The target is a bacterial 2-hydroxychromene-2-carboxylate isomerase.

Target sequence: MATLELFYDFVSPYSYFASTRVEALAARTGATLRFRPFLLGGVLKATDNKAPADTPAKYAHLKVDTARWAKRLGVPFRFPTVHPFSTVLAMRCALAAEVRGQLVPFTHAAFRAAWAEDRDLTKPEVLAGIASSVGLDGPALVAAAPDFKAALVANTEEAVRRGSFGAPSLFVGDELFVGNDRLDFVEEALRGA

Starting minibinder: MRELTKVERAAYRYFMYMIQLDPDEEAIEEFMEEEGLTEEEKKEFREIVKKHGKNFSEFMAEV

This is the structural model for those sequences.
């Protein structure tokens, strides 16, 4: 049975889009799905990769392209008024939620907060509210987040070692796919094509 | 929108990928060195970052 891994960062709108699609993809292919928090900023730095928004024209197009994807997918979407934003605390909170058994619900709630509700994920109280909404002790989760610094670094370094240069990064076993627009190829790989 | 100066382009890169890492002052200084900024350019860079904080959209509206 194949394993599908989604490496993601809440700062990435294409990670948000992929996150709305991978559970159904795993279910219809029988794959084991793993959500893997990492830091896109760390990946870009490690690979000397200039982000898609490294010029004003590319950034303007990013806003257009993400609106197109959101419409196609039928997912709630509002481009954040502050972007990009720091996700170090938020991604550490995701790892803290993982050891508490709530990684996937926390991930979905945080993506919606950032990309549908224009909430500021840099704020500890916002992250605590998200954690509480999925049945966790919000203040305790946020207080625990610093303990996950090393784990987040390790996930980010693992993704880079495996060839990641952006987000989302999806792995079918050892096979890498980068981008929300590659999920058809991900499905083919999962079916053994 | 006008052509970005060297310093403004460094600030653009800072807001695009350094902000995500929640950098401390040492990391910001290292970034400016890697961008090849002179001491005079570092002063201008810090003024841009201070003025806009973590708000990239505000920065882009002014350039």
């Amino acid at each position: 049975m194949a394993t599908l891994e989604l490496f993601y960062d809440f700062v990435s709108p294409y990670s948000y889009f992929a996150s709305t699609r991978v559970e159904a993809l795993a279910a219809r292919t029988g794959a084991t799905l793993r959500f893997r928090p990492f830091l896109l900023g760390g990946v870009l730095k490690a690979t000397d990769n200039k982000a898609p928004a490294d010029t004003p024209a590319k950034y303007a197009h990013l806003k257009v392209d993400t609106a197109r994807w959101a419409k196609r997918l039928g997912v709630p979407f509002r481009f954040p008024t502050v972007h990009p934003f720091s996700t170090v605390l938020a991604m550490r909170c995701a790892l803290a939620a993982e050891v508490r058994g709530q990684l996937v619900p926390f991930t979905h709630a945080a993506f919606r907060a950032a990309w549908a509700e224009d909430r500021d994920l840099t704020k500890p109280e916002v992250l605590a509210g998200i954690a509480s909404s999925v049945g966790l002790d919000g203040p305790a989760l946020v207080a625990a987040a610093p303990d996950f610094k090393a784990a987040l670094v390790a996930n980010t370094e693992e993704a880079v070692r495996r060839g990641s240069f952006g987000a989302p990064s999806l792995f079918v076993g050892d096979e890498l796919f980068v981008g929300n627009d590659r999920l058809d190829f991900v499905e083919e790989a999962l079916r053994g094509a | 929108m006008r052509e970005l100066t060297k310093v403004e382009r460094a600030a653009y890169r800072y807001f695009m990928y350094m902000i995500q890492l929640d950098p401390d002052e040492e990391a910001i200084e290292e970034f400016m060195e890697e961008e090849g900024l002179t001491e005079e350019e570092k002063k201008e860079f810090r003024e841009i970052v201070k003025k806009h904080g973590k708000n990239f959209s505000e920065f882009m509206a002014e350039v």

All structures and binding outcomes here come from computational prediction, not from measurement.

The starting binder has no dependable placement on the target, so its Q20 has no assignable contacts. Is Q to M at position 20 harmful or helpful?

Prediction: Helpful, apparently, and this becomes the best design so far. From the binder's first helix, M20 rests against target V11, L40 and G41. A flexible, nonpolar side chain probably suits this hydrophobic patch and helps settle the binder.

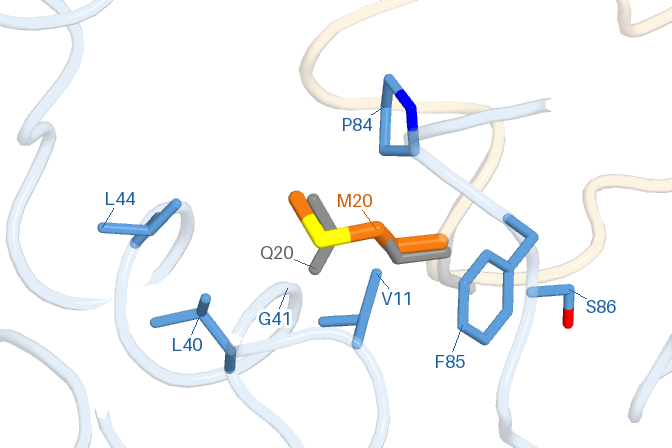
Q to M at position 20 near target V11, L40 and G41, with the old side chain gray, the new one orange and target residues blue. Here and below, any dashes link polar atoms that lie close in one sampled model; the text counts only contacts that most of the models share.

Binder F15 grazes target P84, while Y17 contacts target L44, K50 and A53, hydrogen bonding to the backbone of the last two. Do F to Y at position 15 and Y to I at position 17 damage binding?

Prediction: They don't; binding improves, and both are kept. Y15 still only brushes P84, while I17 lies against target G41, L44 and K45. A compact aliphatic side chain may fit that helix well enough to offset the lost hydrogen bonds, though neither substitution is tested alone.

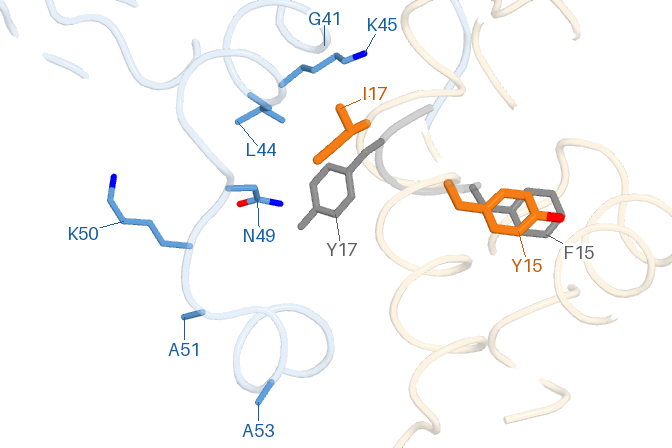
Y to I at position 17 and F to Y at position 15, with target G41, L44, K45, K50 and A53.

Binder Y15 skims target P84, and I19 leans on target F85. Does binding rise after Y to L at position 15 and I to A at position 19?

Prediction: No, it falls sharply, and both are discarded. L15 keeps a faint contact with P84, but A19 loses F85 and only grazes target S86. Alanine is plausibly too short here, although the loss of tyrosine may also matter.

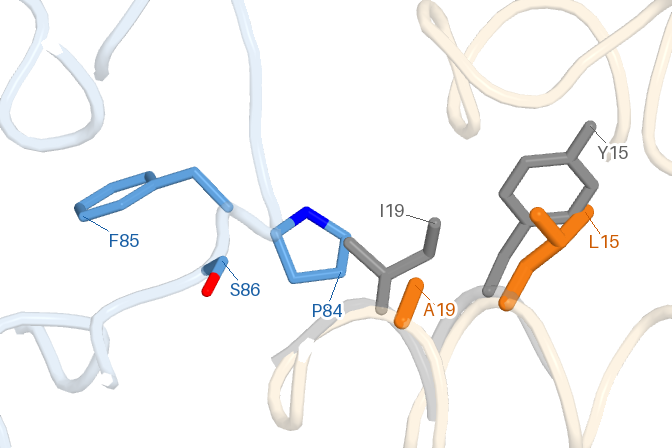
I to A at position 19 and Y to L at position 15, with target P84, F85 and S86.

Binder M16 and F56 both contact target Y59 and P84, and I17 meets target G41, L44 and K45. Are M to D at position 16, I to P at position 17 and F to M at position 56 harmful or helpful?

Prediction: Very harmful, apparently, and none is kept. The binder can no longer be placed reliably. Aspartate brings charge to a nonpolar contact, proline disrupts helices, and methionine lacks phenylalanine's ring, so any of them could be responsible.

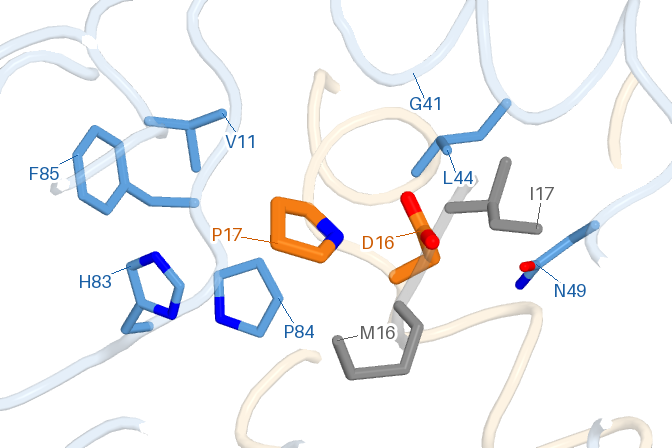
I to P at position 17 and M to D at position 16, overlaid on the earlier design's pose, with target G41, L44 and P84.

Binder K54, in a loop, lightly touches target V82 and P84. Does K to Y at position 54 damage binding?

Prediction: It does; binding suffers, so lysine stays. Y54 only brushes V82, and elsewhere binder L21 gains target G42. These small shifts do not explain the decline.

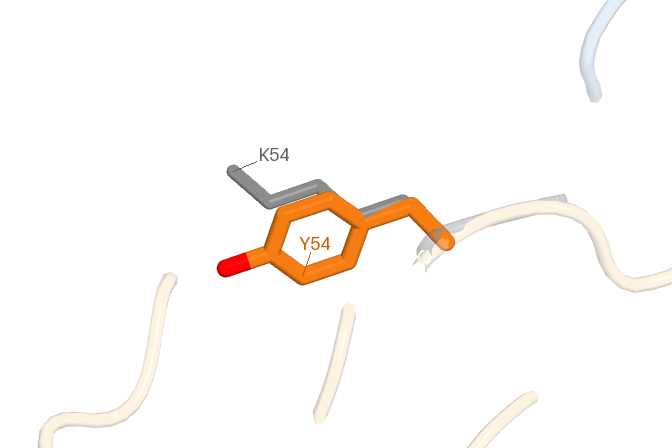
K to Y at position 54, with no target residue near enough to draw.

Binder I17 sits against target G41, L44 and K45, L21 contacts target L39 and G41, and E34 grazes K45. Does binding rise after I to P at position 17, L to A at position 21 and E to A at position 34?

Prediction: No, it falls steeply, and all are dropped. The binder's placement becomes uncertain. Proline again may distort the first helix, while alanine at position 21 offers less nonpolar surface.

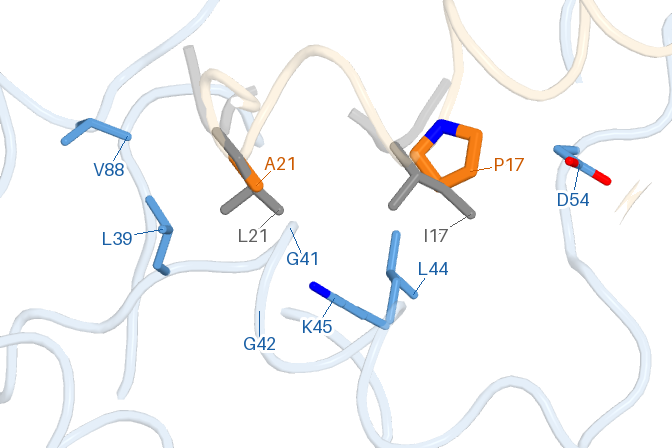
L to A at position 21 and I to P at position 17, with target L39, G41, L44 and K45.

Binder I19 contacts target F85 and M60 skims target P56, while binder S57 and V63 make no lasting contact. Are I to V at position 19, S to E at position 57, M to L at position 60 and V to L at position 63 harmful or helpful?

Prediction: Helpful, apparently, and all carry forward. E57 forms a salt bridge with target K63, and L60 nestles against target P56 and Y59. V19 lightly touches target P84, F85 and S86, and L63 remains uninvolved. Charge pairing and closer packing from the fourth helix are the likeliest contributors.

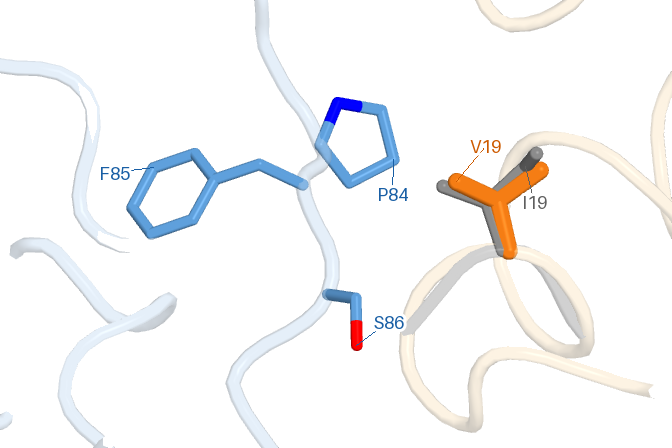
I to V at position 19, with target P84, F85 and S86.

Binder Y12 covers target A53, T55 and P56 and hydrogen bonds to the T55 backbone. R13 bonds to the backbone of target N49, and binder F45 has no stable partner. Do Y to A at position 12, R to T at position 13 and F to L at position 45 damage binding?

Prediction: They don't; binding improves, giving a new best design so far. A12 just brushes target A51 and T55, and L45 makes no steady contact. T13 and binder R9 now hydrogen bond to the A51 backbone, and R9 also meets target P52 and A53. Smaller side chains may let the helix sit closer to this loop.

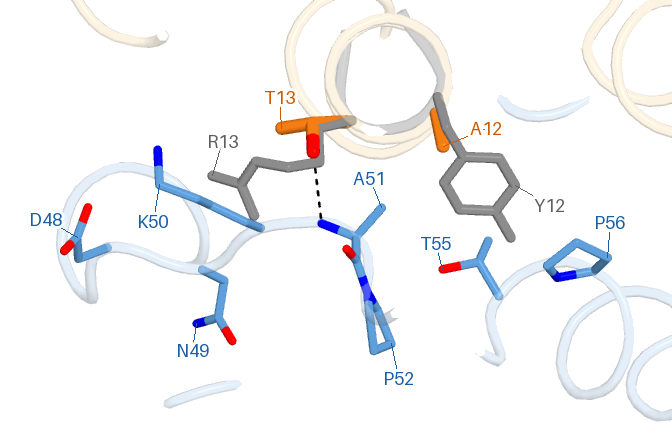
R to T at position 13 and Y to A at position 12, with target N49, A51, T55 and P56.

Binder R9 contacts target A51, P52 and A53, and A12 grazes A51 and T55. Does binding rise after R to M at position 9 and A to F at position 12?

Prediction: No, it falls, and neither is kept. M9 touches only A51, without the hydrogen bond. F12 rests on target A51, T55 and P56, while binder M16 trades T55 for target Y59. Restored bulk at position 12 may crowd its neighbors, but the loss of arginine could also contribute.

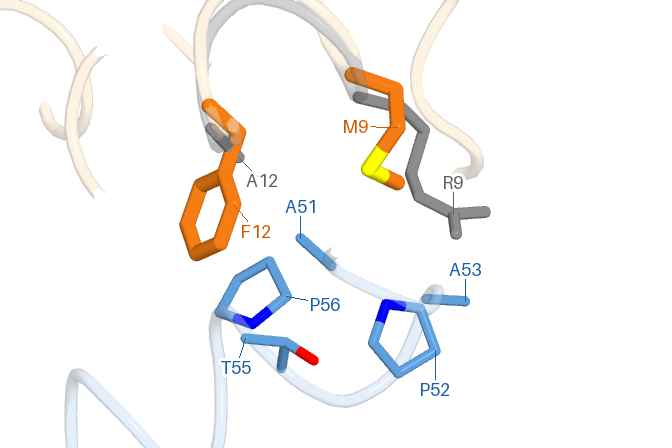
R to M at position 9 and A to F at position 12, with target A51, P52, A53, T55 and P56.

Binder R9 still holds the target's A51 to A53 stretch, and M16 lies on target A51 and T55. Are R to E at position 9 and M to Y at position 16 harmful or helpful?

Prediction: Harmful, apparently, so both are rejected. E9 loses steady contact, and Y16 meets target L44, A51 and P52. Binder I17 leaves target G41, and M20 loses a backbone hydrogen bond with target T87, suggesting that the larger ring nudges the helix aside.

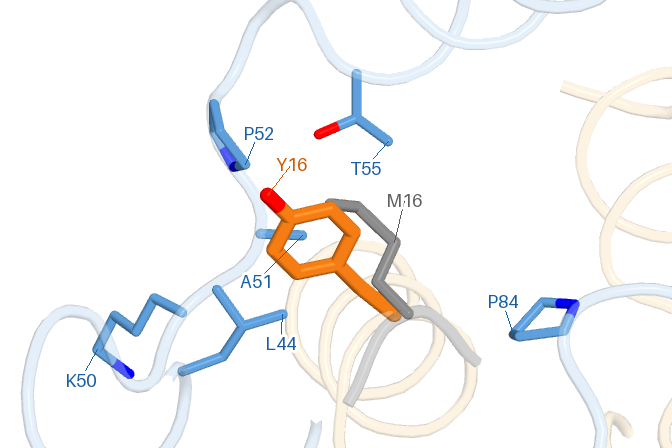
M to Y at position 16, with target L44, A51, P52 and T55.

Binder Y15 brushes target P84, and L60 presses against target P56 and Y59. Do Y to D at position 15 and L to E at position 60 damage binding?

Prediction: They do; binding suffers badly, and neither is retained. No reliable placement emerges. Carboxylates are costly to bury against nonpolar rings, which probably matters most at the closely packed position 60.

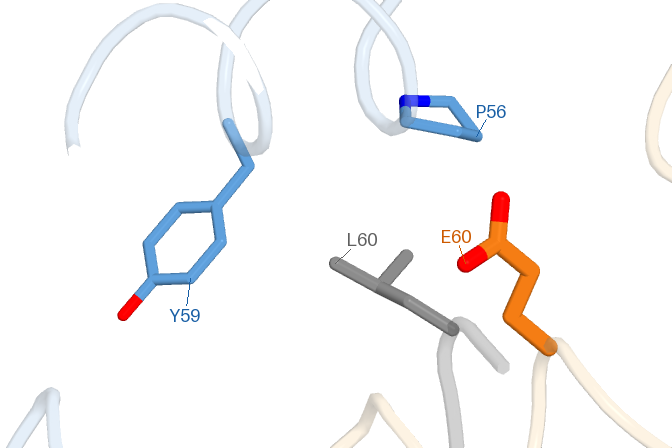
L to E at position 60, overlaid on the earlier design's pose, with target P56 and Y59.

Binder R9 engages target A51, P52 and A53, whereas binder F59 and E62 lack lasting contacts. Does binding rise after R to L at position 9, F to W at position 59 and E to S at position 62?

Prediction: Yes, it rises, and all are adopted. L9 rests on A53, while W59 and S62 stay uninvolved. Binder L4 gains target P56, and M16 shifts from target T55 to Y59. Nonpolar packing may compensate for arginine's lost hydrogen bond, though the credit cannot be divided.

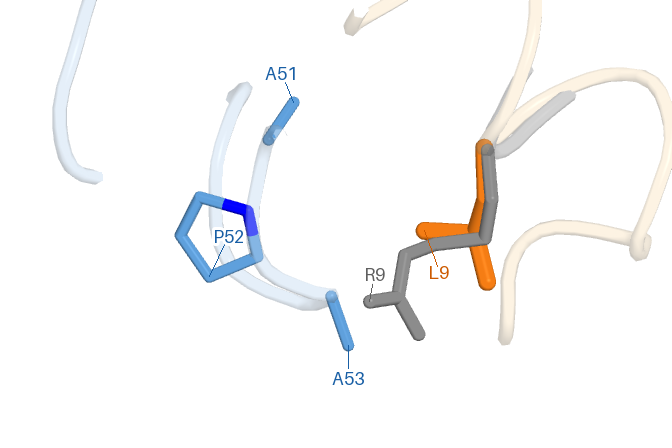
R to L at position 9, with target A51, P52 and A53.

Binder L4, L9 and L21 contact target P56, A53 and G41, respectively. Are L to Q at position 4, L to H at position 9 and L to K at position 21 harmful or helpful?

Prediction: Severely harmful, apparently, so the leucines stay. The binder has no dependable position, plausibly because nonpolar contacts at both ends of the first helix turn polar together.

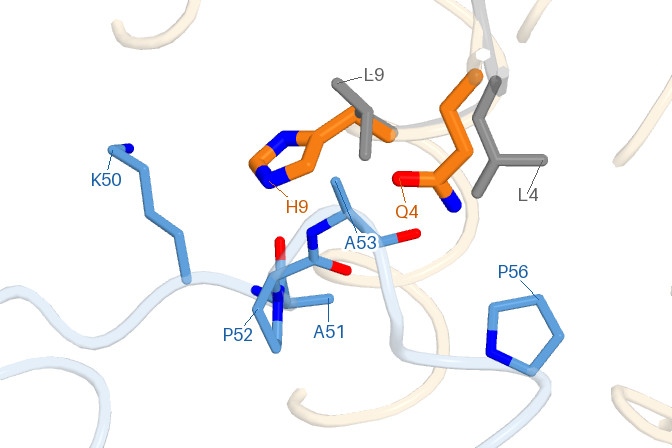
L to H at position 9 and L to Q at position 4, overlaid on the earlier design's pose, with target A53 and P56.

Binder L9 touches target A53. M20 contacts target V11, L40, G41 and P84, with a backbone hydrogen bond to target S86. E57 meets target Y59 and pairs with K63. Do L to I at position 9, M to Q at position 20 and E to Q at position 57 damage binding?

Prediction: They don't; binding is about stable, and the best design so far stands. I9 grazes target A51. Q20 keeps V11, G41 and S86 and hydrogen bonds to the G41 backbone. Q57 keeps Y59, reaches target F79, and hydrogen bonds to K63 and the backbone of target P80 and T81. These bonds may offset the losses, and the more developed interface seems to tolerate the original glutamine at position 20.

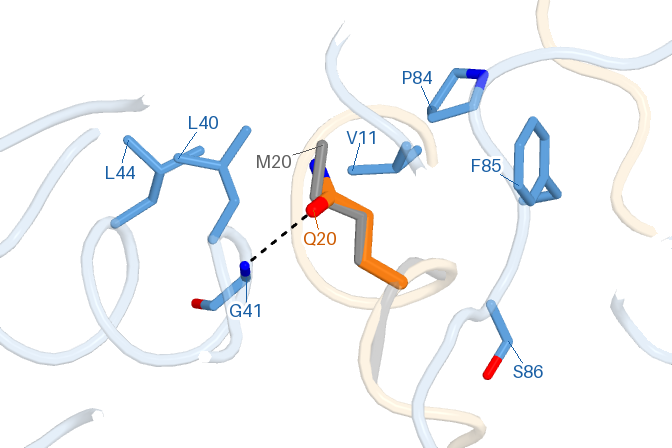
M to Q at position 20, with target V11, L40, G41, P84 and S86.

Binder A12 skims target A51 and T55, M20 occupies the patch around target V11 and L40, and E35 forms a salt bridge with target K50. Does binding rise after A to V at position 12, M to S at position 20 and E to Q at position 35?

Prediction: No, it falls, and none is kept. V12 meets target T55 and P56. S20 retains only V11 and forms a backbone hydrogen bond with target T87, while Q35 trades the salt bridge for a bond to the backbone of target N49. An underfilled patch, lost charge pairing or crowding at position 12 could each contribute.

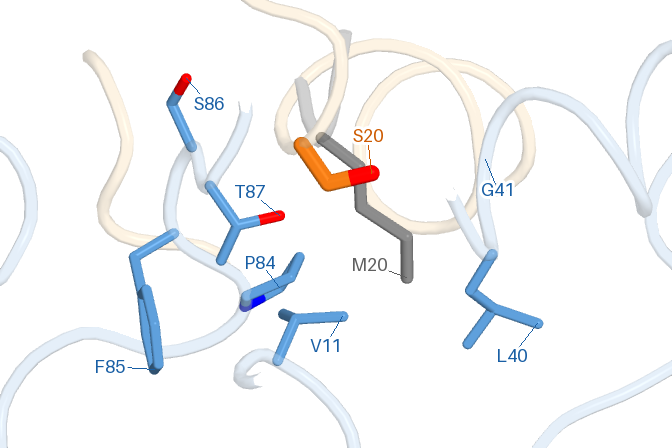
M to S at position 20, with target V11, L40, G41, P84 and T87.

The best design overall comes from the step introducing L9, W59 and S62. It has a confidently modelled interface and is predicted to bind far better than the start.

Final minibinder: MRELTKVELAAATYYMIMVMLDPDEEAIEEFMEEEGLTEEEKKELREIVKKHGKNFEEWLASL

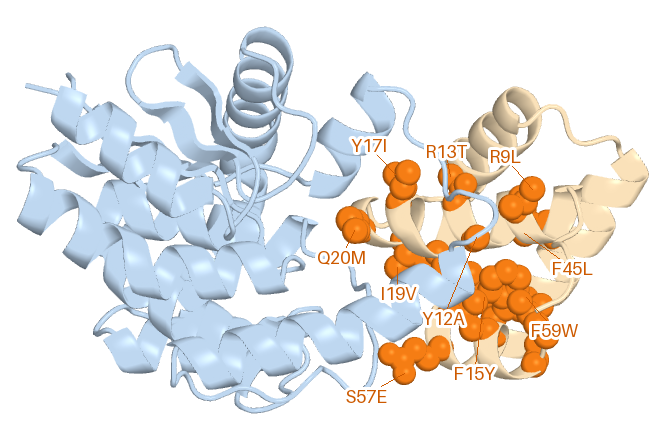
The final complex, with the target pale blue, the binder pale orange and side chains that differ from the start as orange spheres.

The predictions favor a largely nonpolar first helix on the binder. Position 20 needs a long side chain to reach target V11, L40 and G41, with methionine preferred and glutamine tolerated in a later design. The favored neighbors are M16 against target Y59 and P84, I17 against L44, valine or isoleucine at position 19 against F85, and L21 against G41. Binder L4 and L9 cover target P56 and A53, while a small A12 and a hydrogen-bonding T13 suit the loop around A51.

On the binder's fourth helix, the predictions favor hydrophobic F56 and L60 around target Y59, and glutamate or glutamine at position 57 for target K63. Binder E35 adds a salt bridge to target K50.

They disfavor proline at position 17, acidic residues at 9, 15, 16 and 60, polar replacements for L4 and L21, very short side chains at 19 and 20, added bulk at 12 and 16, and tyrosine at 54. Only the last of these is tested alone, so the others are inferences from combined substitutions.